The target is an ASCH domain-containing protein from Burkholderiales, possibly a single domain of it. Its binding site consists mostly of loops, with a few strand residues.

Target sequence: MSGITKALIVASPHIEKILAGEKTWEMRSHHVHSRGPIGLIAKGTGTVVGVAEIADSLGPLSEGDLFANALRHRIDGDRLISQLSDGPFPEVPKRWSHAWVLEKVLKLIKPVHYRHPNGAQQFVILDEPAIEAIAKQVAAIRKSAL

Starting minibinder, 83 residues: MKLSKSKRRKLERYLRIVQKLRNKYYKDYEGSGYPKDPNILSDDRLVDALDNIFGMLEYIAKGNKEFISKMSKEKKKFDKVMK

Structure prediction before any mutation:
């Protein structure tokens, strides 16, 4: 069992939909090359609330791709249209043009506090107490499912 | 993942460049917690550090055009190396 050592910051309401198993595409403005196991941080809470795996990074997606995959990204159509407009600057990638595909999502039994580095926006390298606490909960969840 | 020596050397250089850009424009940014020295990172951690710092492009405040332009150039190089 390899420990989860980094976590992705995800805002509401997307984090709740991911944890419920409803949303498998976390929408971002750029391609990510990182793969494999991560924690999931509920933005603004100071806690890791779940775990997942990054399986793929898709994009840039067309408008047609986005409307065809509403069940994966779970973003309301009116909000999609507003986010597919030009970004705030010509050089900035369009918002939600990339899908980070999440798999093997598990909600933690209870939130795990972590040290939040100043300015962290996407990934956080987790402190050792947080890594250990997450590993214990994941092990307990897997054991109870046997 | 494993990186060839050539790819590894390029990515180490790119990380140093983008860390310098971040420090110039966002001096209070602590970052994701990755070590400052790219040389001691595993191949996976080097890619993760680059992915994380390029995440700043998602949250750039209006009016920081020079930072956006320079970081976007480095992001294109990063993506090309990773193909």
């Amino acid at each position: 069992m390899s420990g989860i050592t980094k976590a992705l910051i995800v805002a509401s309401p997307h984090i709740e939909k991911i944890l419920a198993g409803e949303k498998t595409w976390e929408m971002r403005s750029h391609h990510v090359h990182s793969r494999g196991p991560i924690g999931l941080i509920a933005k603004g809470t100071g806690t890791v609330v779940g775990v997942a795996e990054i399986a793929d990074s898709l994009g840039p997606l067309s408008e047609g791709d986005l409307f065809a995959n509403a069940l994966r990204h779970r973003i309301d159509g009116d909000r999609l249209i507003s986010q597919l407009s030009d970004g705030p600057f010509p050089e900035v990638p369009k918002r939600w043009s990339h899908a980070w595909v999440l798999e093997k999502v598990l909600k933690l039994i209870k939130p795990v506090h972590y040290r939040h580095p100043n300015g962290a926006q996407q990934f956080v390298i987790l402190d050792e107490p947080a890594i250990e606490a997450i590993a214990k909960q994941v092990a307990a969840i897997r054991k109870s499912a046997l | 993942m494993k990186l060839s020596k050539s790819k590894r050397r390029k990515l180490e250089r790119y990380l140093r460049i983008v860390q310098k850009l971040r420090n110039k424009y966002y001096k209070d940014y602590e970052g994701s917690g990755y070590p400052k020295d790219p040389n001691i990172l595993s191949d996976d951690r080097l890619v993760d550090a680059l992915d994380n710092i390029f995440g700043m492009l998602e949250y750039i405040a209006k009016g920081n055009k020079e930072f956006i332009s320079k970081m976007s150039k480095e992001k294109k190089k990063f993506d090309k190396v990773m193909k």

All structures and binding effects described here are computed predictions, with no measurements behind them.

The first variant swaps binder Gly31 to Asp, Asp48 to Asn and Lys65 to Arg. Gly31 grazes the target, Lys65 has no stable contact, and Asp48, in helix 2, forms a salt bridge with target Lys6 and a hydrogen bond with Ser34. For this binder, the swaps are predicted to hinder binding greatly. No reliable pose emerges, perhaps partly because neutral Asn cannot keep the salt bridge.

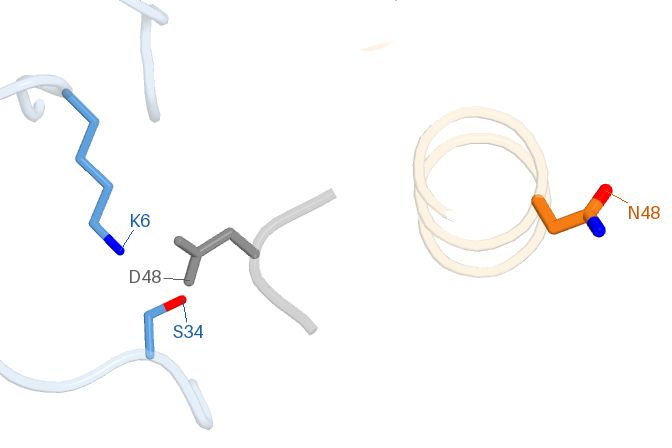
Asp48 to Asn, overlaid on the earlier pose, with the old side chain gray, the new one orange, and target Lys6 and Ser34 blue. Dashes in these pictures mark polar contacts in a single prediction; the text counts only contacts that most of the models share.

The next variant changes Asp48 to Trp, Asn52 to Leu and Phe78 to Lys. Asp48 pairs with target Lys6, Asn52 hydrogen-bonds to the backbone of target Phe123, and Phe78 rests against target His33. When these enter the starting design, predicted binding is sharply weakened. The binder cannot be placed confidently; plausibly, hydrophobic Trp and Leu leave polar partners unsatisfied.

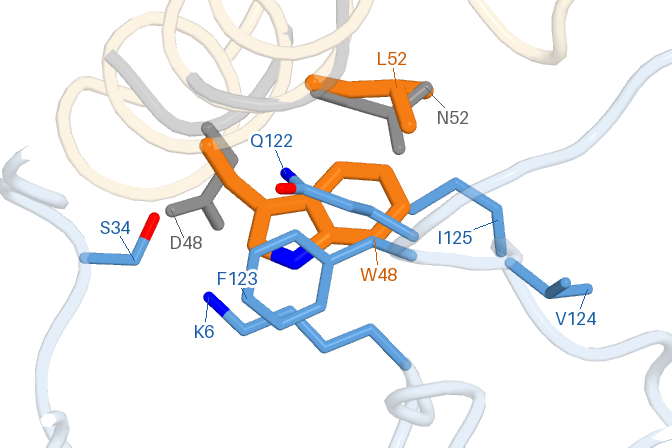
Asp48 to Trp and Asn52 to Leu, overlaid on the earlier pose near target Lys6, Ser34 and Phe123.

Ser32 to Phe and Tyr34 to Arg alter loop residues that contact target Ile125, while Glu58 to Met replaces a side chain skimming target Arg28 and Ser29. The expected effect on binding is a severe impairment. Without a dependable pose, the cause stays open.

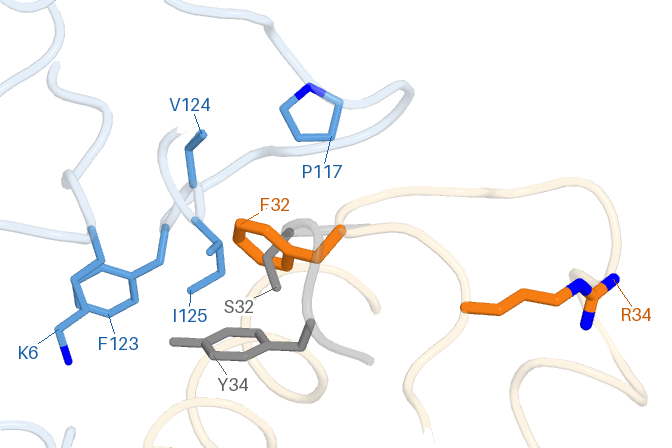
Ser32 to Phe and Tyr34 to Arg near target Phe123 and Ile125.

Another variant combines Tyr34 to Met, Arg45 to Leu and Glu58 to His. The old residues respectively lean on target Ile125, hydrogen-bond to Thr5, and brush Arg28 and Ser29. Against this variant, the starting design holds the predicted advantage. No convincing pose is available to explain why.

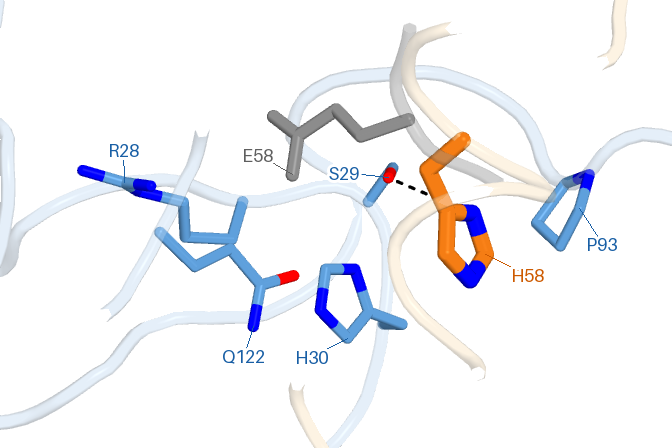
Glu58 to His beside target Arg28, Ser29 and His30.

Now take Glu58 to Asp, Lys65 to Pro and Lys75 to Gln. Glu58 hardly reaches the target; in helix 3, Lys65 is free and Lys75 bonds to the backbone of target His31. These swaps help predicted binding, and all are carried forward.

Asp58 nestles against target Arg28 and Ser29 and hydrogen-bonds to Ser29 and His30, suggesting that the shorter acid positions its carboxylate better. Pro65 meets target Phe89, and Gln75 meets target His30. Any of the three could contribute.

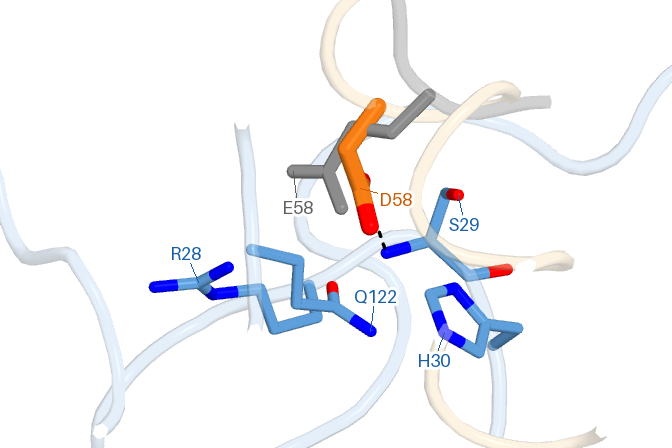
Glu58 to Asp beside target Arg28, Ser29 and His30.

Asp48 to Glu, Asp51 to Arg and Asp79 to Glu come next. Asp48 pairs with target Lys6, Asp51 bonds to the backbone of target His33 and Ser34, and Asp79 bonds to target His33. Introduced into the best design so far, they greatly weaken modelled binding. No firm pose results. Backbone NH groups suit a small carboxylate, so a long, positive Arg51 is a likely misfit.

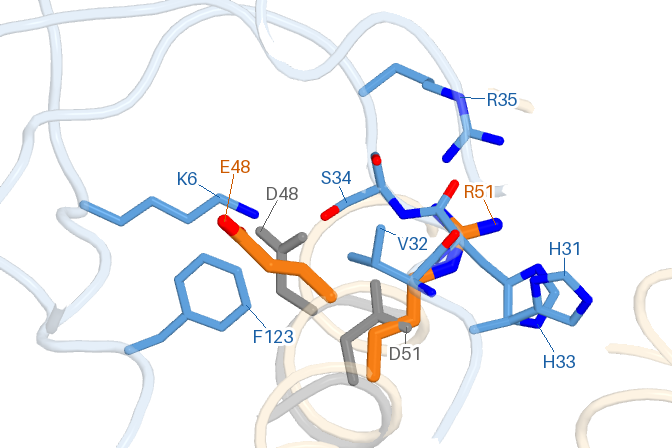
Asp51 to Arg and Asp48 to Glu, overlaid on the earlier pose near target Lys6, His33 and Ser34.

Tyr34 to His, Asp79 to Glu and Met82 to Ser change one residue lying on target Ile125 and two contacting target His33. The forecast for binding is a large impairment. The pose is uncertain, though Ser may be too small to cover the histidine as Met does.

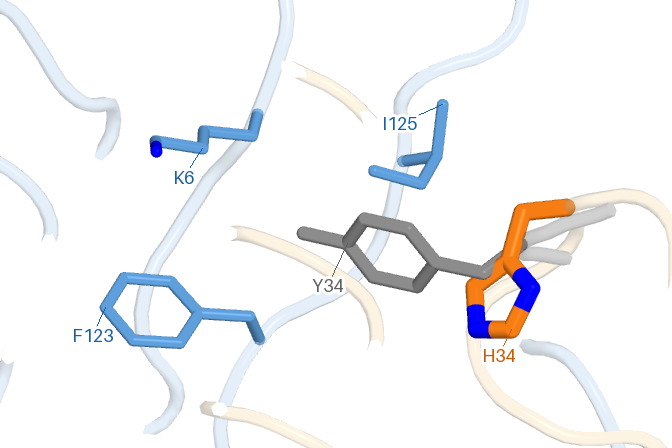
Tyr34 to His near target Phe123 and Ile125.

Consider Tyr29 to Ser, Glu30 to Tyr and Asn52 to Leu. Tyr29 covers target Gly119, Glu30 forms a salt bridge with target Arg115, and Asn52 bonds to target Phe123. In predicted binding, the best design so far wins by a wide margin. The variant has no trustworthy pose, possibly because Tyr lacks the charge and Leu the hydrogen-bonding side chain.

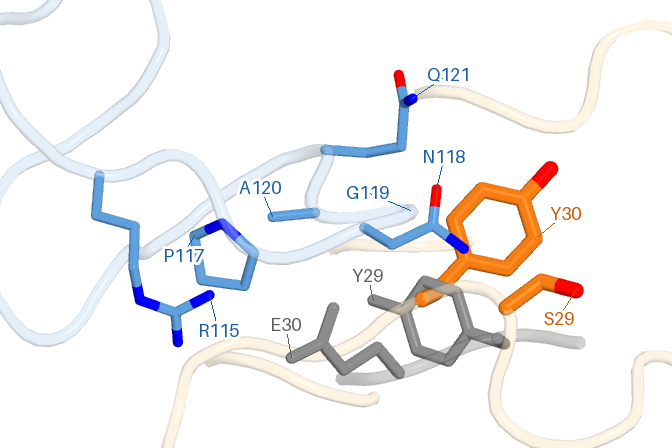
Glu30 to Tyr and Tyr29 to Ser, overlaid on the earlier pose near target Arg115, Asn118 and Gly119.

Glu30 to Asp, Ser32 to Asp and Asp51 to Arg replace partners of target Arg115, Ile125 and Ser34, respectively. For this binder, they are expected to hinder binding severely. Placement is again unreliable. The recurring Arg51 is a suspect, although it is never tested alone.

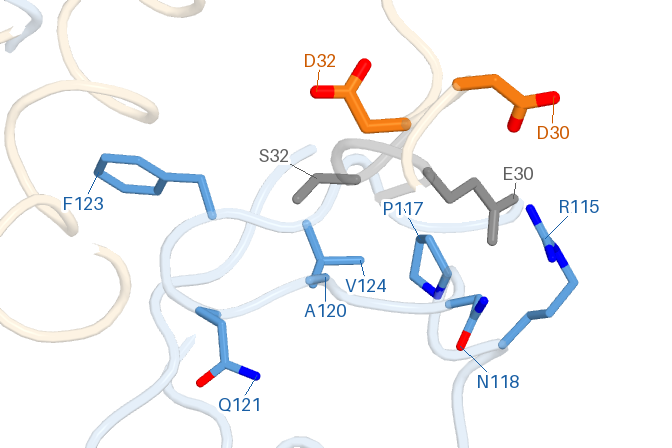
Ser32 to Asp and Glu30 to Asp, overlaid on the earlier pose near target Arg115, Asn118 and Phe123.

The next swaps are Asn52 to Asp, Ile60 to Val and Ile68 to Leu. Asn52 bonds to the backbone of target Phe123, Ile60 has no lasting contact, and Ile68 touches target Val92. When they are introduced, predicted binding improves, and all three are kept.

Asp52 now hydrogen-bonds along the backbone of target Gln121, Gln122 and Phe123. Unlike an amide, a carboxylate accepts hydrogen bonds at both tips, which probably suits this stretch. Val60 and Leu68 behave like their predecessors, making Asp52 the likeliest contributor, even as binder Glu30 and Ser32 lose some contacts.

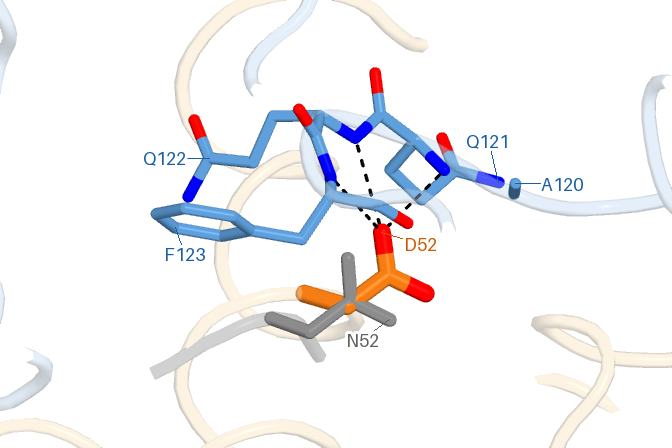
Asn52 to Asp beside target Gln121, Gln122 and Phe123.

In the binder's loops, a variant swaps Gly33 to Asp, Tyr59 to Arg and Lys62 to Pro. Gly33 grazes target Pro117 and Asn118, Tyr59 contacts target Arg28 and Gln122, and Lys62 has no steady partner. The computed verdict on binding is an improvement, so this becomes the best design so far.

Asp33 forms a salt bridge with target Arg115, lies against Pro117 and bonds to the Asn118 backbone, plausibly fastening the two loops together. Arg59 hydrogen-bonds to target Gln121, while Pro62 just brushes target Phe89. The credit may be shared.

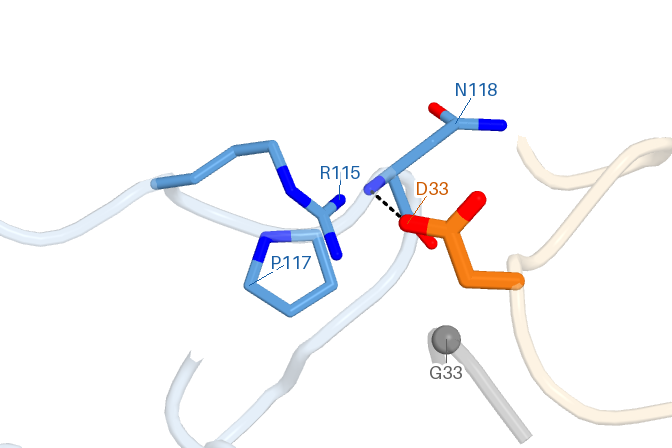
Gly33 to Asp beside target Arg115, Pro117 and Asn118.

Tyr34 to Phe, Phe54 to Ile and Leu68 to Ile follow. Tyr34 now only skims target Phe123 and Ile125, the Phe54 backbone bonds to target His30, and Leu68 touches target Val92. The predicted advantage goes heavily to the best design so far. Phe34 settles on target Ile125, but Ile54 and Ile68 lose their contacts, and the binder loop loses bonds to target Asn118. Shape appears to matter even among similar side chains.

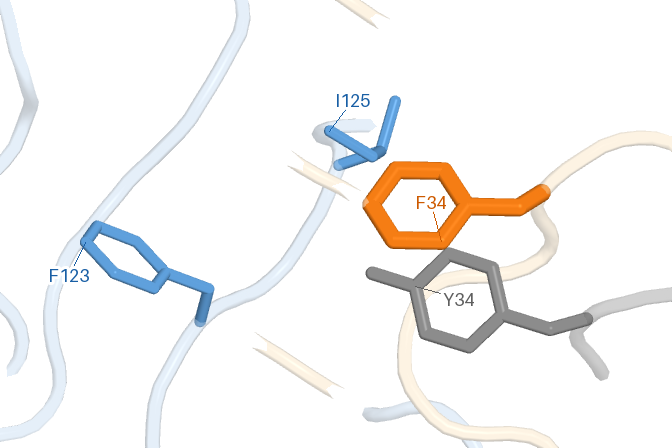
Tyr34 to Phe near target Phe123 and Ile125.

Arg59 to Lys changes a partner of target Gln121, while Phe78 to Glu and Met82 to Arg replace residues resting on target His33. Together they greatly hinder modelled binding. No credible pose emerges; putting charges in place of the histidine's hydrophobic cover may be responsible.

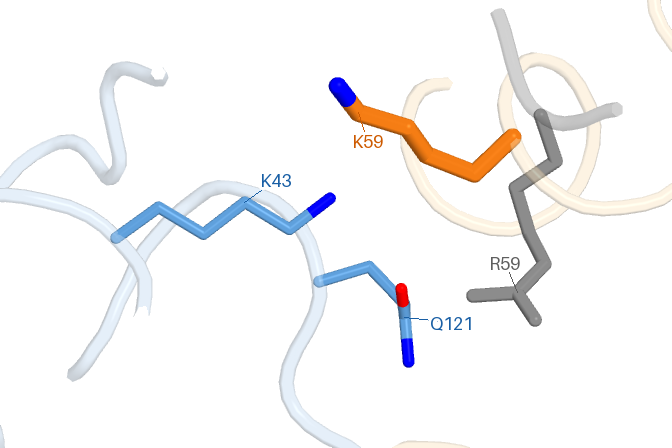
Arg59 to Lys near target Lys43 and Gln121.

Asp33 to Gly, Asp52 to Asn and Asp79 to Asn remove the acids facing target Arg115, the Gln121 to Phe123 backbone, and His33, respectively. With these introduced, predicted binding is weakened. The pose shifts: Gly33 makes only glancing contact, Asn52 holds only target Phe123, and Asn79 disengages. Binder Glu30 takes over the salt bridge with target Arg115, apparently without making up the difference.

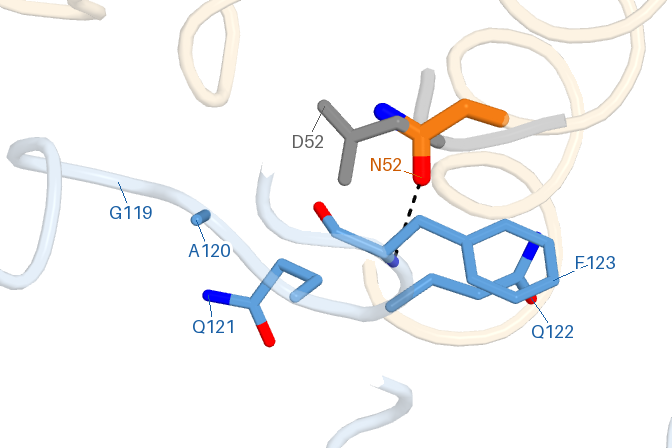
Asp52 to Asn beside target Gln121, Gln122 and Phe123.

Next are Phe54 to Thr, Arg59 to Tyr and Pro65 to Ala, at positions contacting target His30, Gln121 and Phe89. The predicted effect on binding is a large impairment. Thr54 and Tyr59 lose their positions' hydrogen bonds, while Ala65 still touches target Phe89. Tyr59 served in earlier designs, and these modest contact changes do not fully explain the drop.

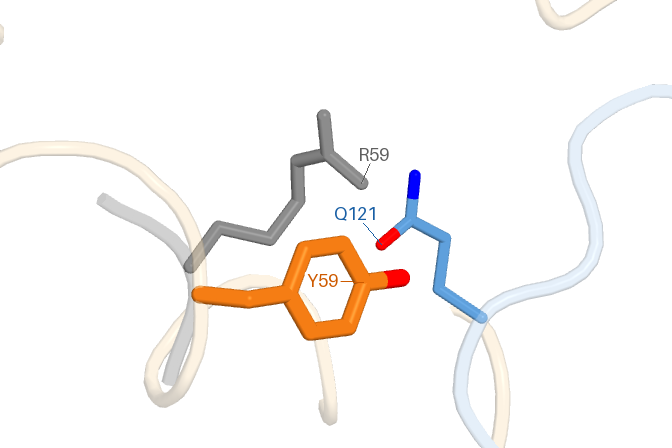
Arg59 to Tyr beside target Gln121.

Another variant swaps Asp44 to Glu, Asp52 to Asn and Asp79 to Glu. Asp44 has no regular partner, Asp52 grips the target's Gln121 to Phe123 backbone, and Asp79 contacts target His31 and His33. The best design so far keeps the advantage in predicted binding. Glu44 gains a salt bridge with target Lys6, but Asn52 retains only target Phe123, and Glu79 loses the bond to target His33. The lost hydrogen bonds probably outweigh the new charge pair.

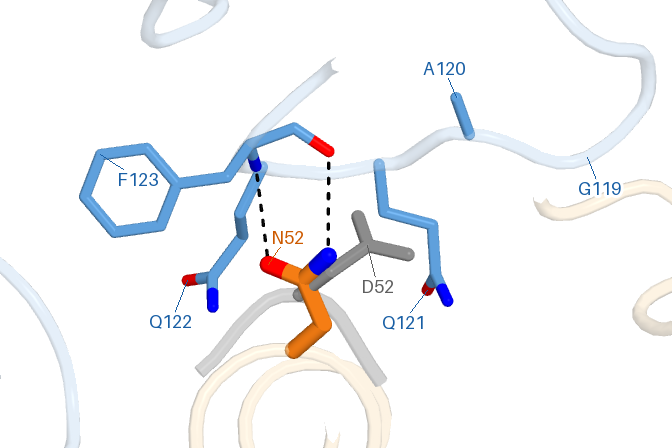
Asp52 to Asn alongside target Gly119 through Phe123.

The best design overall carries Gly33 to Asp, Asn52 to Asp, Glu58 to Asp, Tyr59 to Arg, Ile60 to Val, Lys62 to Pro, Lys65 to Pro, Ile68 to Leu and Lys75 to Gln. It has a confidently modelled interface and is predicted to bind far better than the start.

Final sequence: MKLSKSKRRKLERYLRIVQKLRNKYYKDYEGSDYPKDPNILSDDRLVDALDDIFGMLDRVAPGNPEFLSKMSKEQKKFDKVMK

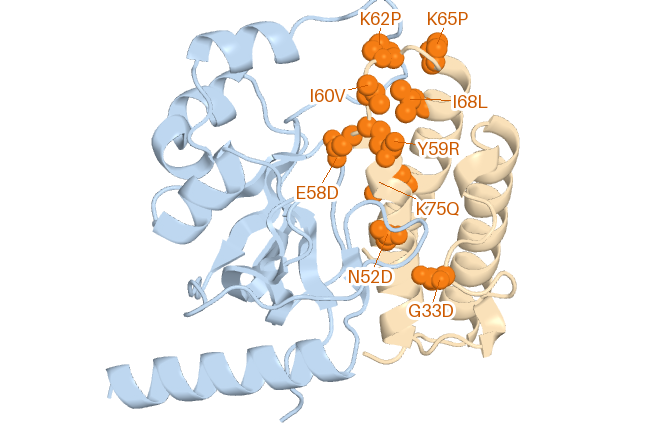
The final complex, with the target pale blue, the binder pale orange and side chains that differ from the start as orange spheres.

For this target, the predictions favor short acidic side chains beside backbone groups and polar or basic residues. Binder Asp33 meets target Arg115 and Asn118, Asp48 meets target Lys6, and Asp51 meets target His33 and Ser34. Asp52 follows the target's Gln121 to Phe123 backbone, Asp58 engages target Ser29 and His30, and Asp79 bonds to target His33.

Around these acids, they favor nonpolar cover: binder Val47, Phe78 and Met82 on target His33, Pro65 on target Phe89, and Leu68 on target Val92. They also favor retaining binder Phe54 and Arg59. Because the swaps come in groups, each preference is an inference, but the predictions argue against neutralizing or lengthening the interface aspartates, replacing them with bulky or positive residues, or making the cover over target His33 polar.